# A nanobody interface on a Microbacteriaceae SH3 domain-containing protein

The target is a histone acetyltransferase Rv0428c-like SH3 domain-containing protein from Microbacteriaceae, and the sequence studied may represent just one of its domains.

Target sequence: MSSAAAAAARFVTEAAIGTRVVVRRTIEGGVTDAVGYLRACGPVDCVVETKRGLVTIVLAEIVAAKEVPPPPAPRAPRHPFAD

Starting nanobody: EVQLLESGGGLVQPGGSLRLSCAASGFTLNDYIMSWVRQAPGKGPEWVSGILRLSDYGYYAASVKGRFTISRDNSKNTLYLQMNSLRAEDTAVYYCARIEQVGGEGYQDPRGQGTLVTVSS

Predicted structure:
């Protein structure tokens, strides 16, 4: 595990549940990102709730991770004339 | 060979409780993230709860949080789901599943027959 990967895993294990994160991990054939809310973190895994569902991530496979800003608030309802 | 055997379902009144069991063989439960998934009549599968490896940390769908508790007994290699304050919408066949990693996403692998929970007056 590289120094950057160790720091990423530490970030995930120390973050509060509910923090919005991006977690990059190794997969067969490359890497992939999970973006969403941290819902669980145990000794060897964490769970991120993405828009597509829950993604289970092995901590040892993480190569980068950070907190991300909340998504923009949903837009206000359409203008009154659009009724 | 990997086997999961669910039991403990039945008919119960709203507000009642049931405890589901999932006996596992062919693998050690504590080495895997385990989950409960349910399928109501006419609906697709719905994830209910999970429990992390090497941990007693359970996590839950919003619809069941505060009412259901996932646990495991490693000495019996058995996963449990304690269901309290049951509601009609909890009626479903319940399956335990082992989380598998395929192509960079976790994959739920229900292999048992499930156990039917019916919540009705």
């Amino acid at each position: 595990m590289s120094s950057a990967a160790a720091a990423a895993a530490r970030f995930v294990t120390e973050a509060a549940i509910g923090t919005r994160v991006v977690v990059r991990r190794t997969i067969e054939g490359g890497v992939t990102d999970a973006v969403g809310y941290l819902r669980a973190c145990g000794p060897v895994d964490c769970v991120v709730e993405t828009k597509r569902g829950l993604v289970t991530i092995v901590l040892a496979e993480i190569v980068a991770a950070k907190e991300v800003p909340p998504p923009p608030a949903p837009r206000a309802p359409r203008h009154p004339f659009a009724d | 060979e990997v086997q999961l055997l669910e039991s403990g379902g039945g008919l119960v009144q709203p507000g009642g409780s049931l405890r589901l069991s999932c006996a596992a063989s062919g693998f050690t439960l504590n080495d895997y993230i385990m989950s409960w998934v349910r399928q109501a009549p006419g609906k697709g599968p719905e994830w209910v709860s999970g429990i992390l490896r090497l941990s007693d940390y359970g996590y839950y769908a919003a619809s069941v949080k505060g009412r259901f508790t996932i646990s495991r007994d490693n000495s019996k290699n058995t996963l449990y789901l304690q269901m309290n304050s049951l509601r009609a919408e909890d009626t479903a066949v319940y399956y335990c599943a082992r989380i598998e990693q395929v192509g960079g996403e976790g994959y739920q692998d229900p292999r048992g027959q499930g156990t039917l929970v019916t919540v009705s007056s």

Numbering is sequential along each chain and follows no antibody scheme. The site on the target comprises strand residues Ala40, Cys41, Asp45 and Val47, the intervening Gly42–Val44 loop, a strand bearing Leu54 to Thr56, and nearby Arg25. Every structure and outcome described here is computed, and none has been measured.

In the starting model, the nanobody's CDR2 loop lies against target residues from Ala40 to Val47, while CDR1 and CDR3 reach Thr56 and Arg25, respectively. Framework Trp47 meets target Leu54. Each round applies substitutions to the baseline, the highest-ranked nanobody so far, and they carry forward only if the variant ranks higher.

## CDR2 and the flanking loops

In round 1, L52A/L54I ranks far lower than the starting design. In the baseline's CDR2, Leu52 rests against target Ala40 and Cys41, and binder Leu54 against target Val44. The variant cannot be placed reliably on the target. Alanine may leave a nonpolar patch uncovered, but its effect is inseparable from that of the isoleucine.

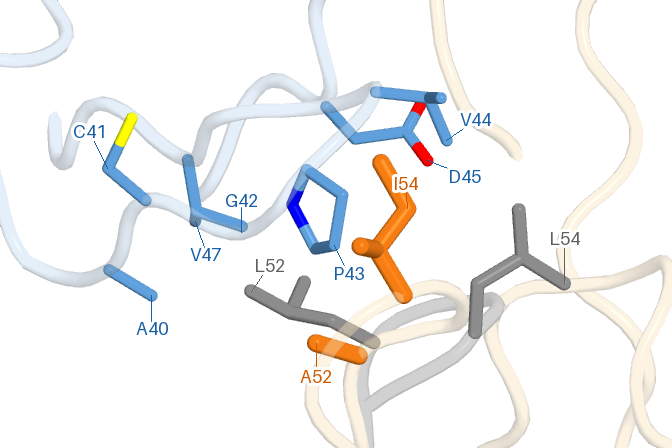
L52A/L54I laid onto the baseline pose, with old side chains gray, new ones orange and target residues, including Ala40, Cys41 and Val44, blue. Dashes in these pictures mark polar contacts in a single prediction; the description keeps to bonds found in a majority of the models.

Round 2, L52T/G104S, gives a large predicted loss, and its binding geometry is uncertain. Threonine offers target Ala40 and Cys41 a shorter, more polar partner than leucine. In CDR3, serine may restrict the backbone through which Gly104 hydrogen-bonds to target Arg25.

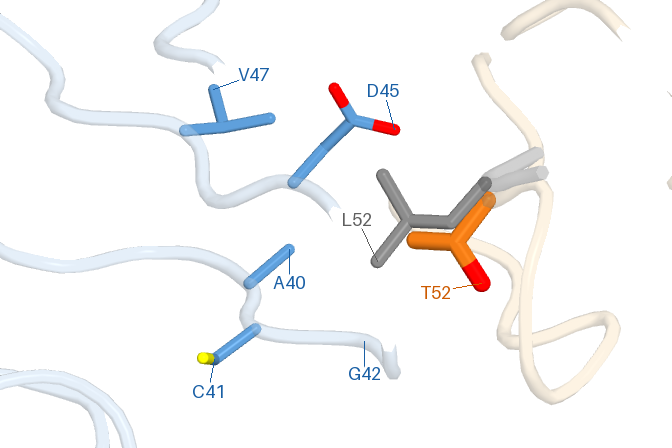
L52T superimposed on the baseline pose, near target Ala40 and Cys41.

I33W/G103A, in round 3, scores far below the baseline. Ile33 of CDR1 originally sits against target Asp45 and Thr56, while Gly103 of CDR3 only grazes target Ile27. A bulky indole could crowd the former site, though no dependable pose is available to confirm this.

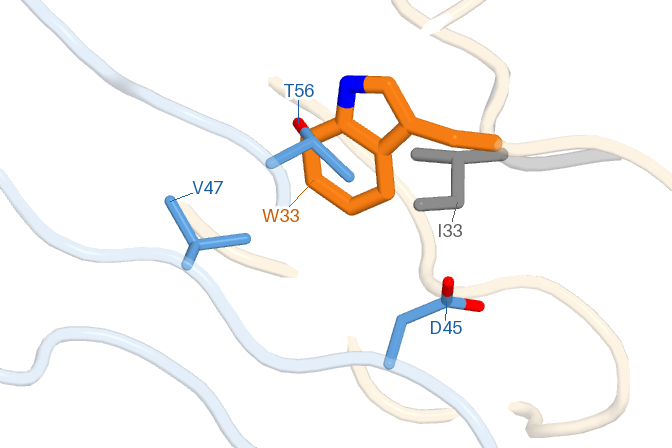
I33W overlaid on the baseline pose, beside target Asp45, Val47 and Thr56.

Round 4 makes the single substitution Y57W, which is expected to reduce affinity sharply. Tyr57 of CDR2 contacts target Ala40, and with tryptophan the model no longer settles on a binding mode. Space beside Ala40 may be too limited for the larger ring system.

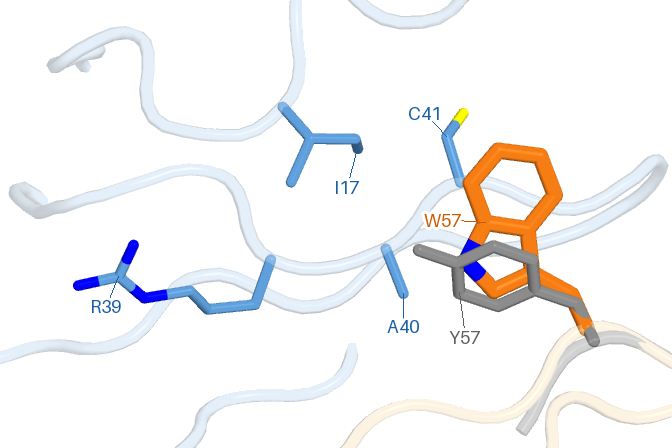
Y57W with target Ile17, Arg39, Ala40 and Cys41.

In round 5, Y57W/G104L also ranks far lower and lacks a reliable pose. Leucine replaces the glycine that bonds to target Arg25 and fails to offset the tryptophan facing target Ala40. Because Y57W alone is so costly, little can be concluded about G104L.

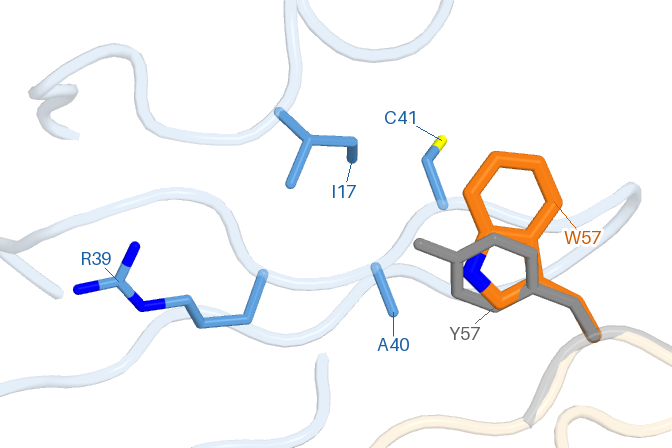
Y57W laid onto the baseline pose, near target Arg39, Ala40 and Cys41.

R53Y, in round 6, produces a large predicted loss. Arg53 of CDR2 lies along target Val44 and Asp45 and forms a salt bridge with the aspartate. The variant's placement is unresolved, but neutral tyrosine cannot supply that charge pairing, which probably accounts for the decline.

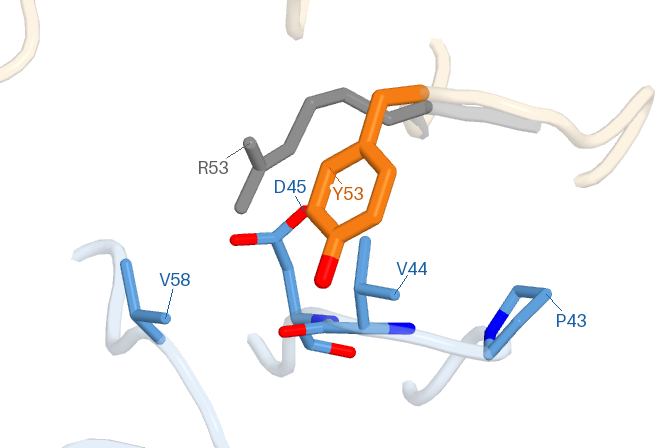
R53Y superimposed on the baseline pose, beside target Val44 and Asp45.

Round 7, L52I, scores below the baseline, although less severely than the preceding variants. The pose again becomes uncertain. Since isoleucine matches leucine in size and is similarly hydrophobic, the fit against target Ala40 and Cys41 appears to depend on where the side chain branches.

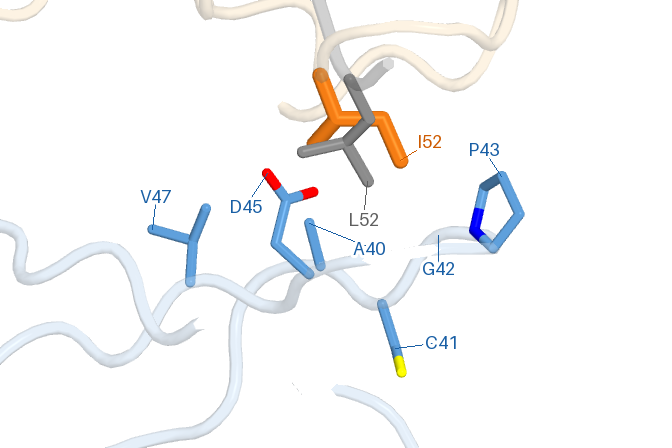
L52I among target Ala40, Cys41, Asp45 and Val47.

In round 8, Y59G is expected to reduce affinity greatly. The ring of CDR2 Tyr59 covers target Ala40 and Val47, and without it no convincing complex emerges. Glycine removes this nonpolar contact surface and may also loosen the binder's backbone.

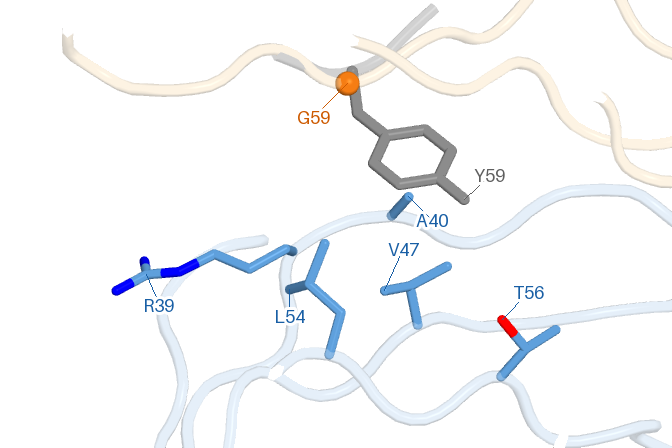
Y59G overlaid on the baseline pose, with target Ala40, Val47 and Leu54.

Round 9 introduces I33V/L54G and ranks far lower. Both substitutions shorten side chains that touch the target, Ile33 at target Asp45 and Thr56, and binder Leu54 at target Val44. Lost packing is a plausible cause, but the pose is unreliable and neither change is isolated.

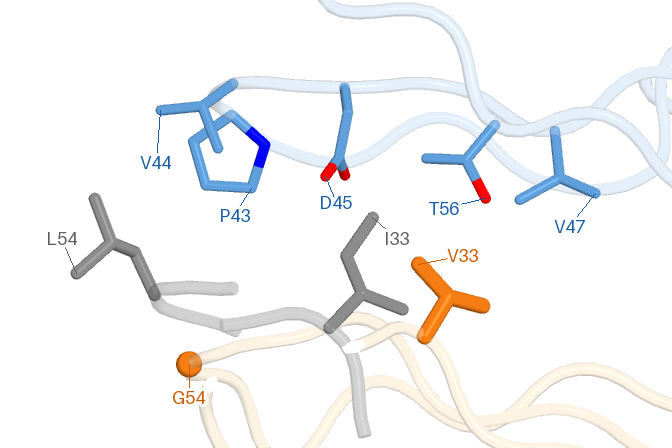
I33V/L54G near target Val44, Asp45 and Thr56.

With L52Y/Q101W, round 10 shows a large predicted loss and no well-defined complex. Tyrosine may be too bulky for leucine's place against target Ala40 and Cys41. Tryptophan also adds bulk in CDR3, where Gln101 only skims target Arg25, Val58 and Glu61.

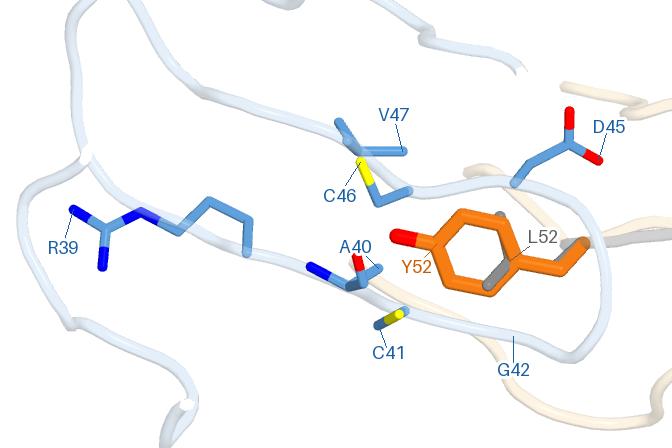
L52Y laid onto the baseline pose, beside target Ala40, Cys41 and Asp45.

## The target's Ala40 patch and Thr56 strand

Round 11 makes the single substitution Y57V, which is expected to enhance affinity greatly and enters the baseline. Where tyrosine presses against target Ala40, valine only brushes Ala40, Cys41 and Gly42. Elsewhere, binder Leu52 gains contact with target Asp45, and binder Tyr59 with target Leu54. The smaller residue seemingly lets its neighbours settle closer, consistent with the loss seen for tryptophan.

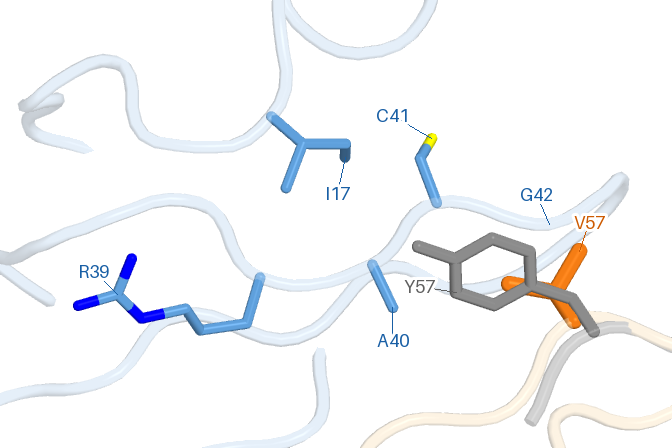
Y57V with target Ala40, Cys41 and Gly42.

In round 12, I33V/G106T scores above this baseline, and both substitutions carry forward. Val33 retains only marginal contact with target Asp45 and Thr56. In CDR3, Gly106 has no stable partner, whereas threonine hydrogen-bonds to the backbone of target Thr56. The new bond may outweigh the reduced packing, although the two effects are not separated.

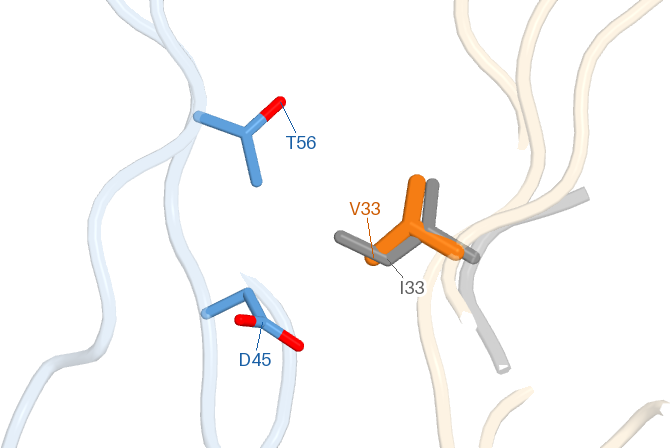
I33V beside target Asp45 and Thr56.

T106A/Y107I, in round 13, ranks far lower. Ala106 loses the bond to target Thr56, while neither residue at binder position 107 steadily engages the target. The bond from binder Gly104 to target Arg25 disappears too, suggesting a wider disturbance of CDR3 that a new contact between binder Val57 and target Cys41 cannot offset.

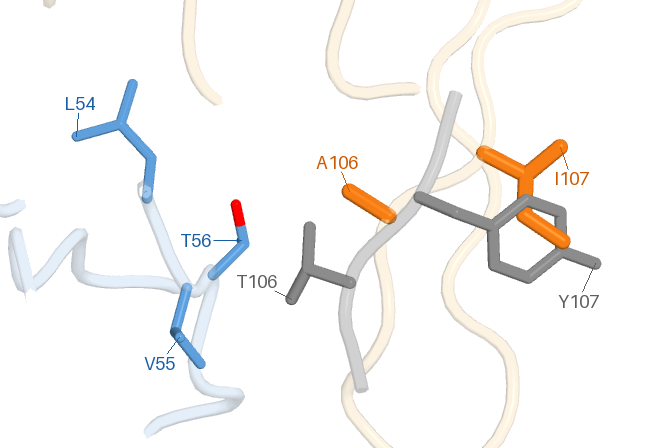
T106A/Y107I near target Leu54, Val55 and Thr56.

## The target's Gly42–Val44 loop and the binder's CDR3

Round 14, S55N/G103H, yields a predicted loss. Asparagine preserves the CDR2 serine's contact with target Pro43, and histidine bonds to target Glu28 where glycine merely approaches target Ile27. Binder Leu54 gains contact with Pro43, but binder Leu52 loses target Asp45. These mixed changes do not clearly explain the result, and an added hydrogen bond is evidently no guarantee of a higher rank.

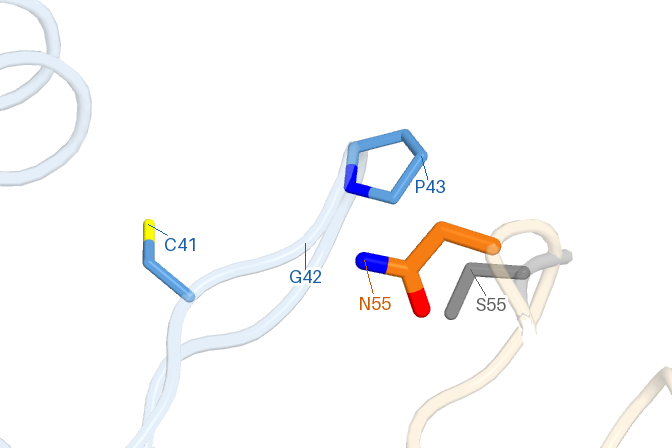
S55N with target Cys41, Gly42 and Pro43.

In round 15, L54Y/V102R ranks higher and becomes the baseline. Tyr54 leans on target Val44 as leucine does, and CDR3 position 102 makes no persistent target contact as either valine or arginine. The aromatic ring may cover Val44 more fully, but the contacts leave the source of the gain open.

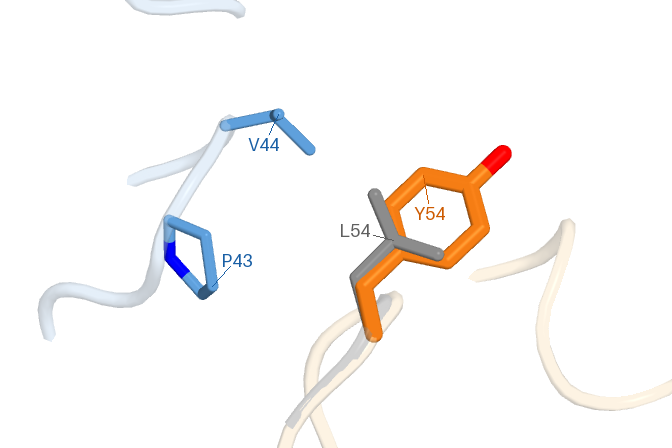
L54Y beside target Pro43 and Val44.

Y54V/G104Y, in round 16, is expected to reduce affinity substantially. Val54 keeps target Val44 and adds Pro43. Tyr104 meets target Val55 but gives up glycine's backbone bond to target Arg25, and binder Tyr59 parts from target Leu54. Glycine may permit a conformation needed for that bond, although removing the ring at binder position 54 could also contribute.

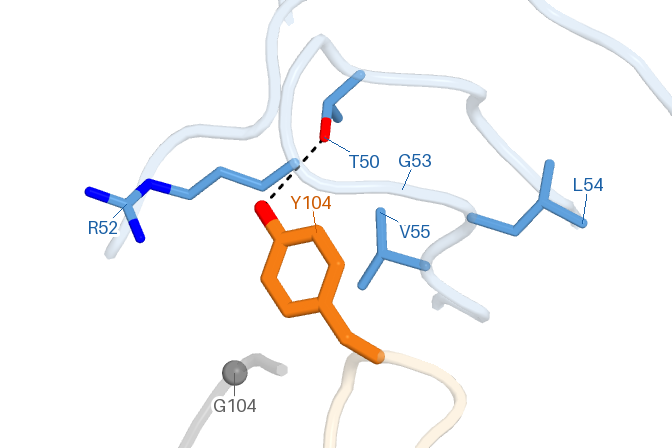
G104Y near target Arg52, Leu54 and Val55, with the baseline binder laid onto the variant's pose.

Round 17, Y54M/T106Y, scores far below the baseline. Met54 loses tyrosine's contact with target Val44 and scarcely reaches Pro43. Tyr106 maintains the hydrogen bond to the target Thr56 backbone while adding packing against Val55 and Thr56. The lost Val44 contact is the more visible explanation, but strain from the larger residue at position 106 cannot be excluded.

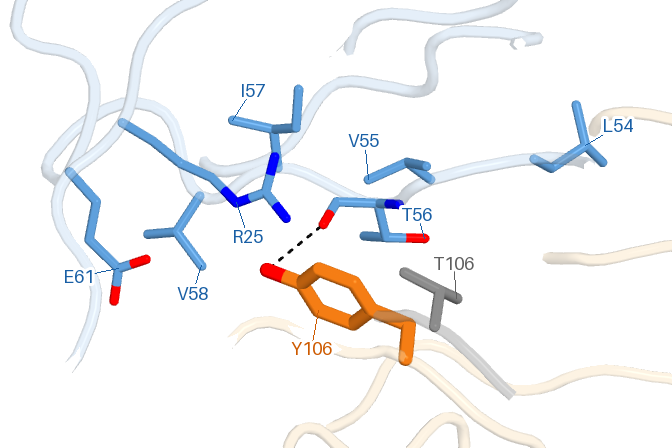
T106Y with target Arg25, Val55, Thr56 and Val58.

## The interface as a whole

The highest-ranked design is that of round 15, which carries I33V/L54Y/Y57V/V102R/G106T. It scores far above the starting nanobody and has a confidently predicted interface.

Final sequence: EVQLLESGGGLVQPGGSLRLSCAASGFTLNDYVMSWVRQAPGKGPEWVSGILRYSDVGYYAASVKGRFTISRDNSKNTLYLQMNSLRAEDTAVYYCARIEQRGGETYQDPRGQGTLVTVSS

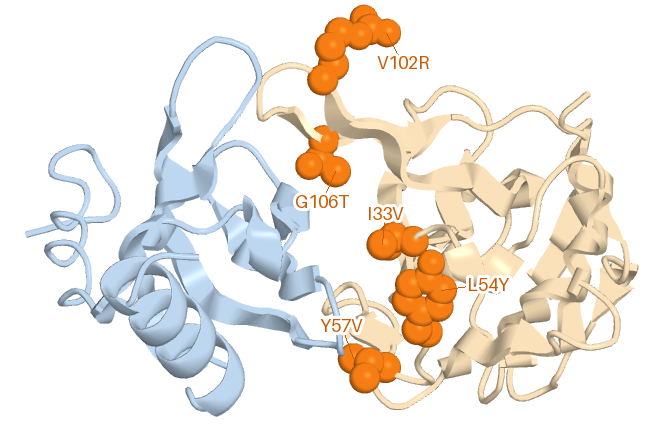
The final complex, with the target pale blue, the binder pale orange and side chains that differ from the start as orange spheres.

The predictions favor a binder whose CDR2 closely fits the target surface from Ala40 to Val47. Single substitutions give the firmest guidance: leucine at 52 against target Ala40, Cys41 and Asp45, positively charged arginine at 53 paired with Asp45, tyrosine at 59 over target Ala40, Val47 and Leu54, and compact valine at 57. Framework Trp47 also contacts target Leu54 but is never varied.

Paired substitutions more tentatively favor tyrosine at binder position 54 against target Val44, glycine at 104 for the backbone bond to target Arg25, and threonine at 106 for a bond to the target Thr56 backbone, which binder Gln101 also engages in the final model. The individual value of Val33 and Arg102 in the binder remains unresolved. The predictions disfavor bulky aromatics at 57, a reshaped side chain at 52, removal of the charge at 53 or the ring at 59, and CDR3 changes that sacrifice its hydrogen bonds to the target.